A tyrosine on a helix lies at the middle of the site that this nanobody faces on its target, a DUF3168 domain-containing protein from Rickettsia.

Target sequence: MYHDFIYNLQLSLYKLLINDNEIKTKINKIYFSVVQDAKCPFLLVNILNVNNISTNVQNIMQLEFEICIFTNDKNRNIALSLASKISDKIEHHSFENVAGIKTNKIEFQTSQDLVSTKLVMNYQALLKQKIGV

Starting nanobody: EVQLVESGGGLVQPGGSLTLSCAASGSTLTNYDLAWYRQAPGKKRELVAEIGLEDRIDYMDSVKGRFTISRDNAKNSVYLQMNSLRAEDTAVYYCAAEDVLSRSPEFAHWGQGTLVTVSS

Predicted complex (target, then binder):
């Protein structure tokens, strides 16, 4: 059952990120849904999908999620520093029912006002067999 | 529908101590951020102390070293131990709670408040 797994993954991500002093001092809040009036800098965690990438030999499920960094940093120094720290912590942390996580893509976005920055980090998590059986 | 009830407020002399308690009902607080706020007459409500998951604790600068926030998940409660009280600590103290995964920019659940008066 993926409901309990997704909930526990989100909670584990929250705990991992908020316990790091560098991340904690550089962001106001971490969100798991879009909210109005969120103050930069903040993070948004989106669970995107769960894919069956099984082969003839092996049953493999993959969860894709992203972490969005929103800052008012024109030159992206704050956002890039956060991205590096976040990816390092995620890739080296052992998550329950996850065999491993890798950073798949980092996408840089600039708003039309040229004042705010959105940086999107896409992650792929390989799931251990028989989640929620 | 978390419901919060504060207790332990009262009159105390400068330098004295009080312990505030906040009991929750309607839901367990295991995955909640918990906080104490205070509001003095004519002032805006301000964050005093926050206790989150994994022993994450923050205090406002003026209370560091004097106040201690703690939680007891088995009793579904949060506490504020206030030592070395000063006249400036006089306020109504509020307990607040928010589920960390469904949070908004402001805390979603609030108690009714308990009055702390520090006076000689």
């Amino acid at each position: 059952m993926y409901h309990d797994f997704i909930y526990n993954l989100q909670l584990s991500l929250y705990k991992l990120l908020i316990n790091d002093n560098e991340i904690k001092t550089k962001i106001n809040k971490i969100y798991f849904s879009v909210v109005q009036d969120a103050k930069c800098p903040f993070l948004l965690v989106n669970i995107l999908n769960v894919n069956n990438i099984s082969t003839n030999v092996q049953n493999i499920m993959q969860l894709e999620f992203e972490i969005c960094i929103f800052t008012n940093d024109k030159n992206r120094n704050i956002a890039l520093s956060l991205a590096s720290k976040i990816s390092d912590k995620i890739e080296h942390h052992s998550f329950e029912n996850v065999a491993g996580i890798k950073t798949n893509k980092i996408e840089f976005q600039t708003s039309q006002d040229l004042v705010s920055t959105k940086l999107v980090m896409n992650y792929q998590a390989l799931l251990k067999q028989k989640i929620g059986v | 529908e978390v419901q919060l009830v504060e207790s332990g407020g009262g009159l105390v002399q400068p330098g004295g101590s009080l312990t505030l308690s906040c009991a929750a009902s309607g839901s367990t607080l295991t995955n909640y951020d918990l906080a104490w706020y205070r509001q003095a007459p004519g002032k805006k409500r301000e964050l005093v102390a926050e206790i989150g998951l994994e022993d994450r604790i923050d205090y406002m600068d003026s209370v560091k070293g004097r106040f201690t926030i703690s939680r007891d998940n088995a009793k579904n409660s949060v506490y504020l131990q206030m030592n070395s009280l000063r006249a400036e600590d006089t306020a109504v103290y509020y307990c607040a709670a928010e589920d960390v995964l469904s949070r908004s920019p402001e805390f979603a659940h609030w108690g009714q408040g308990t009055l702390v008066t520090v006076s000689s």

That tyrosine is target Y14. Numbering runs sequentially along each chain, without an antibody scheme, and every mutation is in the binder. All structures and outcomes here are computed, so experiments might tell a different story.

In CDR1, D33 hydrogen-bonds to target Y14. What does D33L do?

Prediction: It destabilizes the complex, and no reliable pose emerges. Leucine cannot make that hydrogen bond, a likely reason.

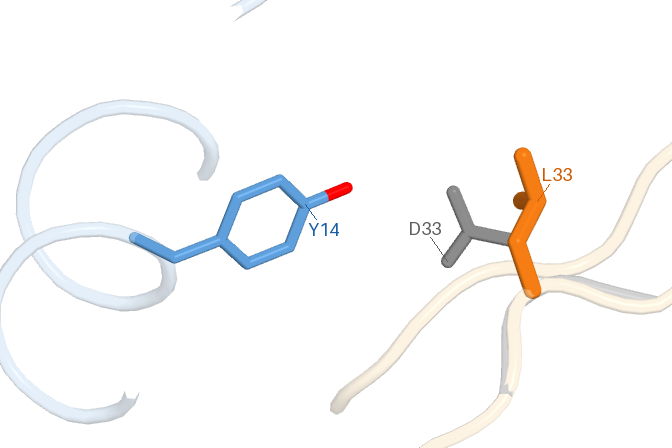
D33L beside target Y14, with the old side chain gray, the new one orange and the target blue. Each close-up shows one of several predicted models, with close polar atoms joined by dashes; the text goes by what most predictions agree on, which may be fewer bonds.

What about I57T, at a CDR2 position with no steady target contact?

Prediction: Stability is essentially unchanged, and the starting design remains the current lead. Threonine also stays clear of the target, though binder R56 now approaches the like charge of target K24.

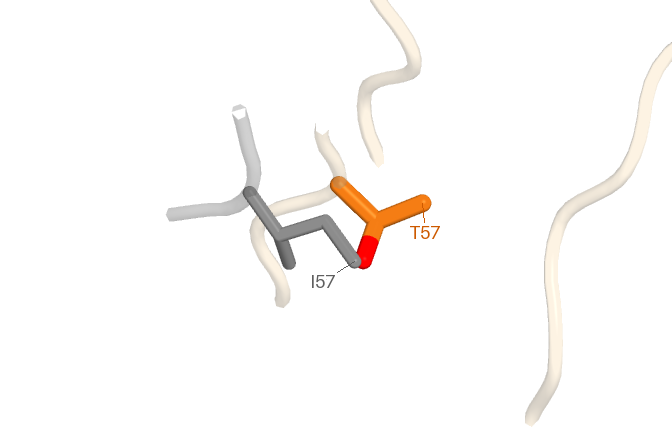
I57T, with no target residue near enough to draw.

Binder R56 rests on target I18, while L101 in CDR3 lies against target Y7, Q10, L11 and F32. How do R56N and L101Q fare together?

Prediction: The pair destabilizes the complex, leaving its arrangement uncertain. Either mutation could sacrifice nonpolar contact.

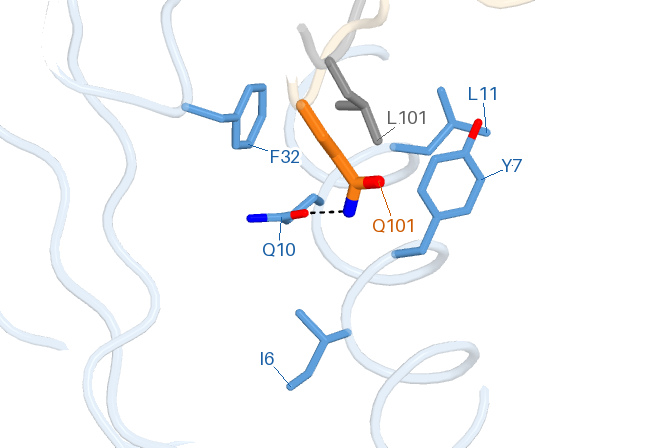
L101Q among target I6, Y7, Q10, L11 and F32.

What happens when D33S puts a small hydroxyl side chain at the position bonded to target Y14?

Prediction: The complex is destabilized and has no dependable pose. Since serine and leucine both fall short, aspartate's charge or geometry probably matters.

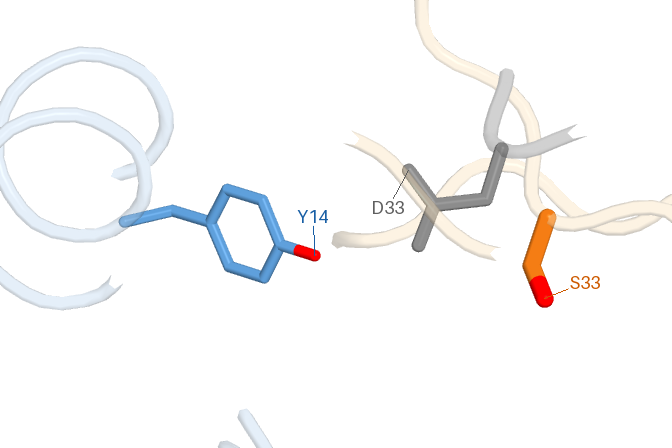
D33S next to target Y14.

Binder L101 touches the target helix and F32, whereas P105 has no steady partner. What follows from L101Q with P105E?

Prediction: This step destabilizes the complex, and the binder's placement is unclear. L101Q is a suspect, being shared with the earlier pair, but it has not been isolated.

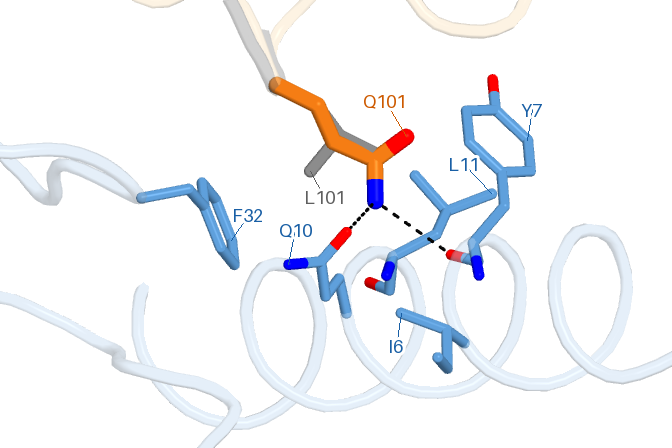
L101Q with target I6, Y7, Q10, L11 and F32 around it.

In CDR3, R103 hydrogen-bonds to target Y14 and leans on target Y31 and the similarly charged K29. What does R103W bring?

Prediction: Tryptophan destabilizes the complex, with no trustworthy pose. Its rigid ring may fit poorly where arginine could bend.

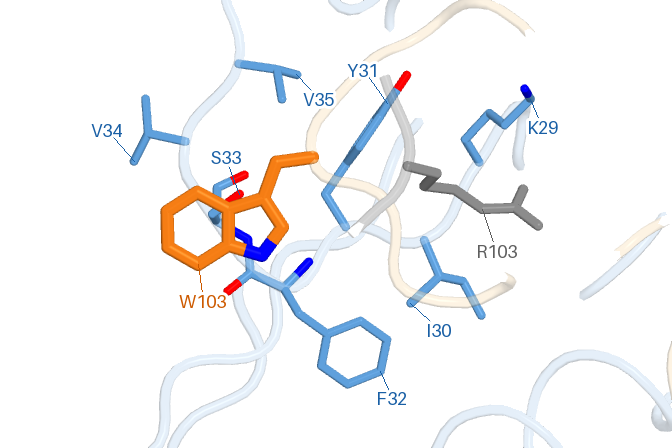
R103W laid onto the earlier design's pose, beside target K29 through V35.

Binder N31 hydrogen-bonds to target Y7 and touches L11. What if N31I accompanies R103E, which reverses the charge near target K29?

Prediction: Together they destabilize the complex, and the geometry is unresolved. Lost hydrogen bonds may outweigh any new attraction, but neither mutation can be singled out.

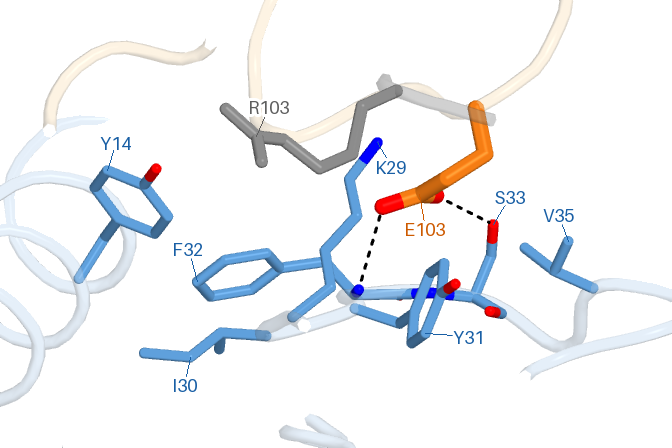
R103E near target Y14, K29, Y31 and S33.

How does the complex respond to L101A, which trims the leucine touching target Y7, Q10, L11 and F32?

Prediction: Alanine stabilizes the complex and joins the current lead. It loses target F32 but keeps the other three, and its backbone hydrogen-bonds to Q10. Binder D99 also meets target Y7, suggesting that a smaller side chain lets the loop settle closer.

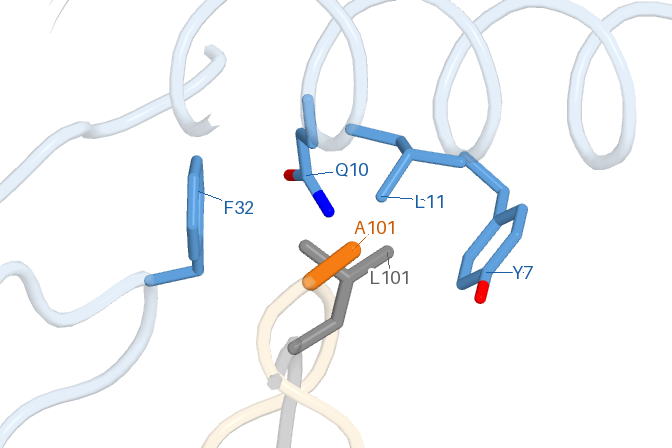
L101A against target Y7, Q10, L11 and F32.

Binder R56 now touches target I18 and K24 and hydrogen-bonds to the N28 backbone. What comes of R56K?

Prediction: The complex is stabilized, and R56K is carried forward. Lysine contacts target I18, K24 and N28 and bonds to the backbones of K24 and I27, whose carbonyls may suit its compact charged tip. Elsewhere, binder D33 forms a salt bridge with target K29, while binder N31 and R103 bond to target K15 and Q10, respectively. Binder R103 leaves target K29, and binder E54 leaves target N19.

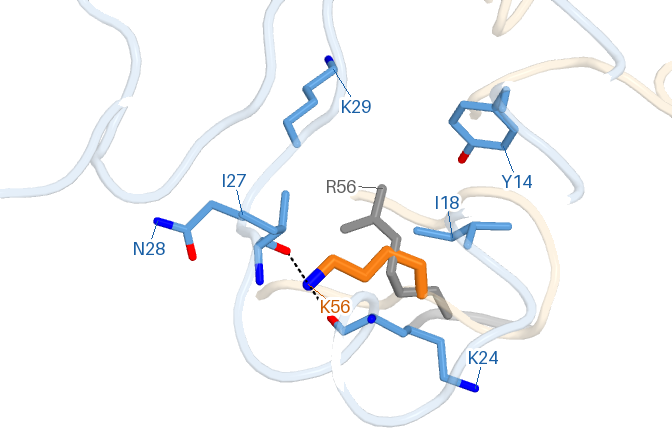
R56K near target I18, K24, I27 and N28.

Binder S102 only grazes target F32. What is the effect of S102M?

Prediction: Stability stays about level, and the mutation is not kept. Methionine reaches target Y7, but binder R103 loses its bond to target Q10 and returns beside K29, perhaps cancelling the gain.

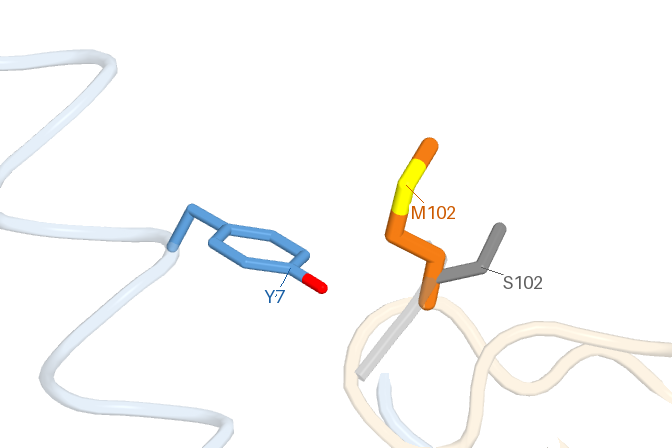
S102M beside target Y7.

Binder V100 sits against target Y14. How does V100W fare?

Prediction: It greatly destabilizes the complex, and no convincing pose remains. The space beside the tyrosine probably cannot hold so large a ring.

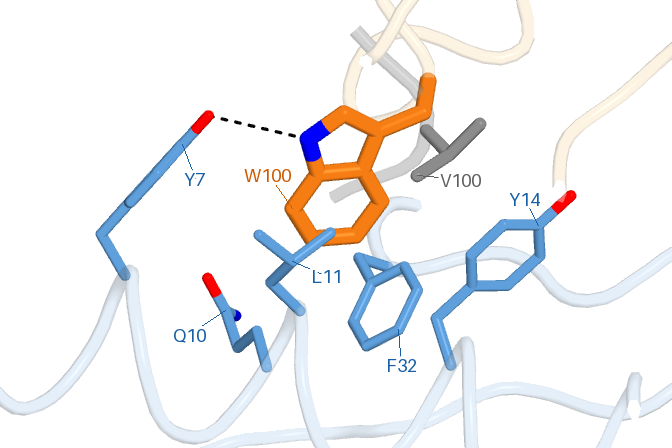
V100W among target Y7, Q10, L11, Y14 and F32.

In CDR2, G52 lightly brushes target Y14. What does G52P change?

Prediction: The complex is strongly destabilized. Proline makes no steady contact, and binder L53, N31 and D33 lose their interactions with target Y14, K15 and K29, respectively. Its constrained backbone may reshape the loop.

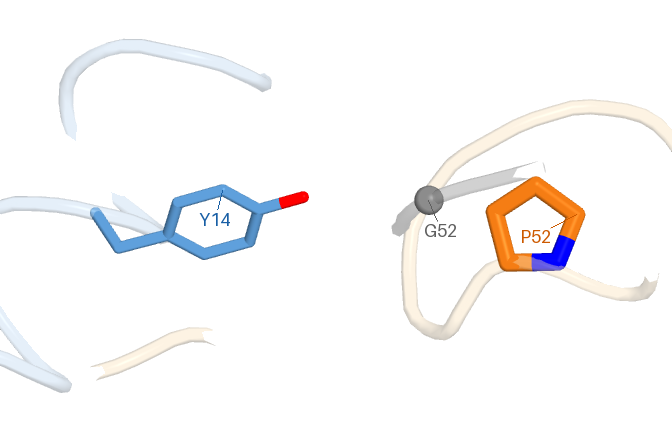
G52P next to target Y14.

Binder N31 now touches target L11 and hydrogen-bonds to K15. What if N31D adds a negative charge?

Prediction: The mutation destabilizes the complex. Aspartate keeps target L11 and forms a salt bridge with K15, but binder D33 loses its bridge to target K29, and binder R103 its bond to target Q10. Those losses may outweigh the local gain.

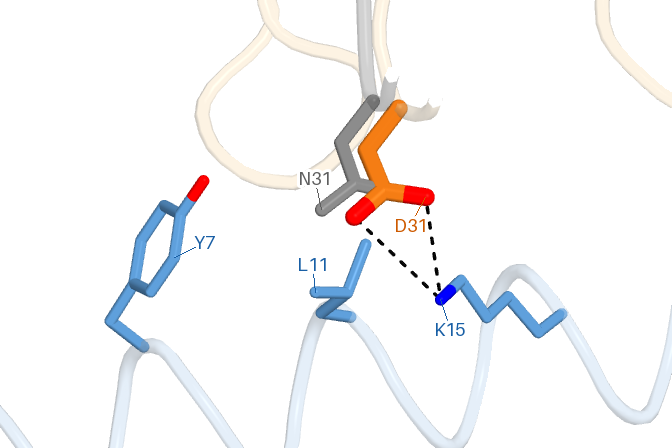
N31D near target Y7, L11 and K15.

Binder E54 rests on target I18, its backbone bonded to target K24. What happens with E54D, one carbon shorter?

Prediction: This sharply destabilizes the complex. Both local contacts survive, though binder L53 loses target K15 and binder R103 loses its bond to target Q10. The contacts do not readily explain so large an effect.

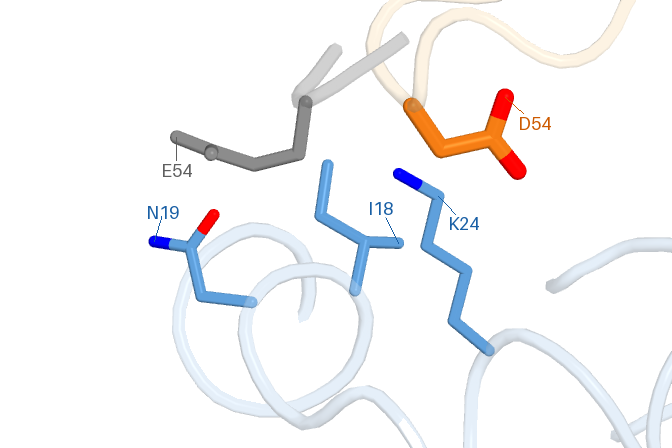
E54D beside target I18, N19 and K24.

Binder E54 still lies on target I18, while R103 bonds to target Q10 and, through its backbone, to target S33. What do E54F and R103S do together?

Prediction: They stabilize the complex, and both enter the current lead. Phenylalanine covers target K15, I18 and N19, serine gives up the Q10 bond, and both backbone bonds persist. Broader packing along the helix or less positive charge near target K29 could help, but the contributions cannot be separated.

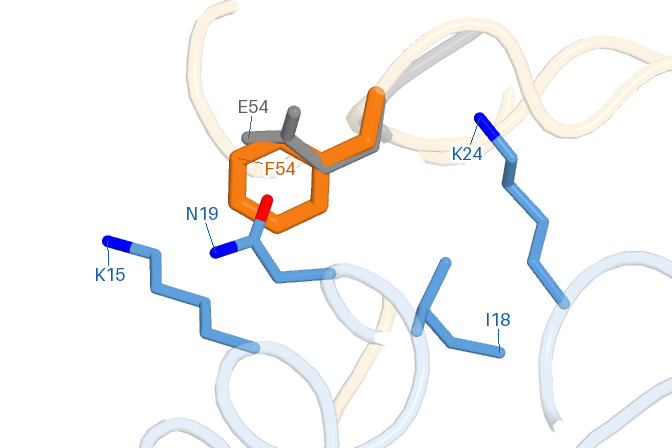
E54F against target K15, I18, N19 and K24.

Binder L53 lies against target Y14 and K15, its backbone bonded to Y14, while F54 covers target K15, I18 and N19. What results from L53E with F54E?

Prediction: The complex is severely destabilized, with no credible pose. Despite the nearby target lysines, two carboxylates probably substitute poorly for nonpolar packing.

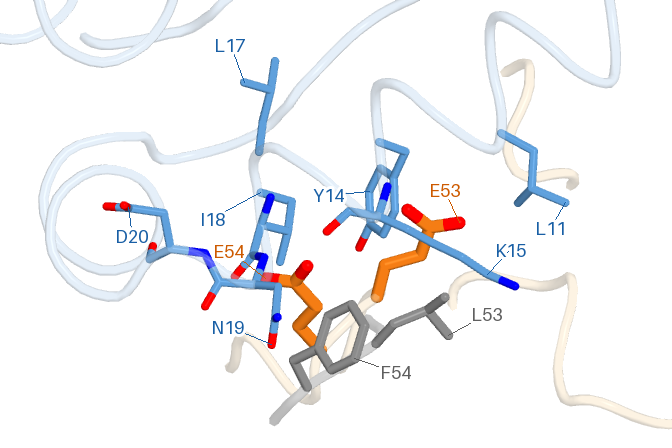
L53E and F54E laid onto the earlier design's pose, near target Y14, K15, I18 and N19.

The best design overall carries E54F, R56K, L101A and R103S. It is predicted to form a far more stable complex than the starting nanobody, with moderate confidence in the modelled interface.

Final nanobody: EVQLVESGGGLVQPGGSLTLSCAASGSTLTNYDLAWYRQAPGKKRELVAEIGLFDKIDYMDSVKGRFTISRDNAKNSVYLQMNSLRAEDTAVYYCAAEDVASSSPEFAHWGQGTLVTVSS

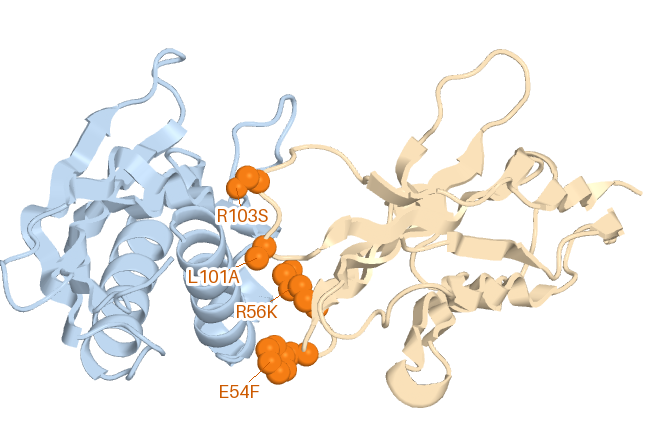
The whole final complex, with the target pale blue, the binder pale orange and the mutated side chains as orange spheres.

The predictions favor a binder that surrounds target Y14 with moderately sized nonpolar side chains, L53 and V100, and sets a small alanine at 101 against target Y7, Q10 and L11. They favor lysine at 56 for bonding to the target backbone, neutral asparagine at 31 facing target K15, and aspartate at 33, which joins binder E50 in pairing with target K29. Phenylalanine at 54 and serine at 103 are favored as a pair. The predictions argue against tryptophan at 100 or 103, proline at 52, aspartate at 31 or 54, and glutamates at both 53 and 54.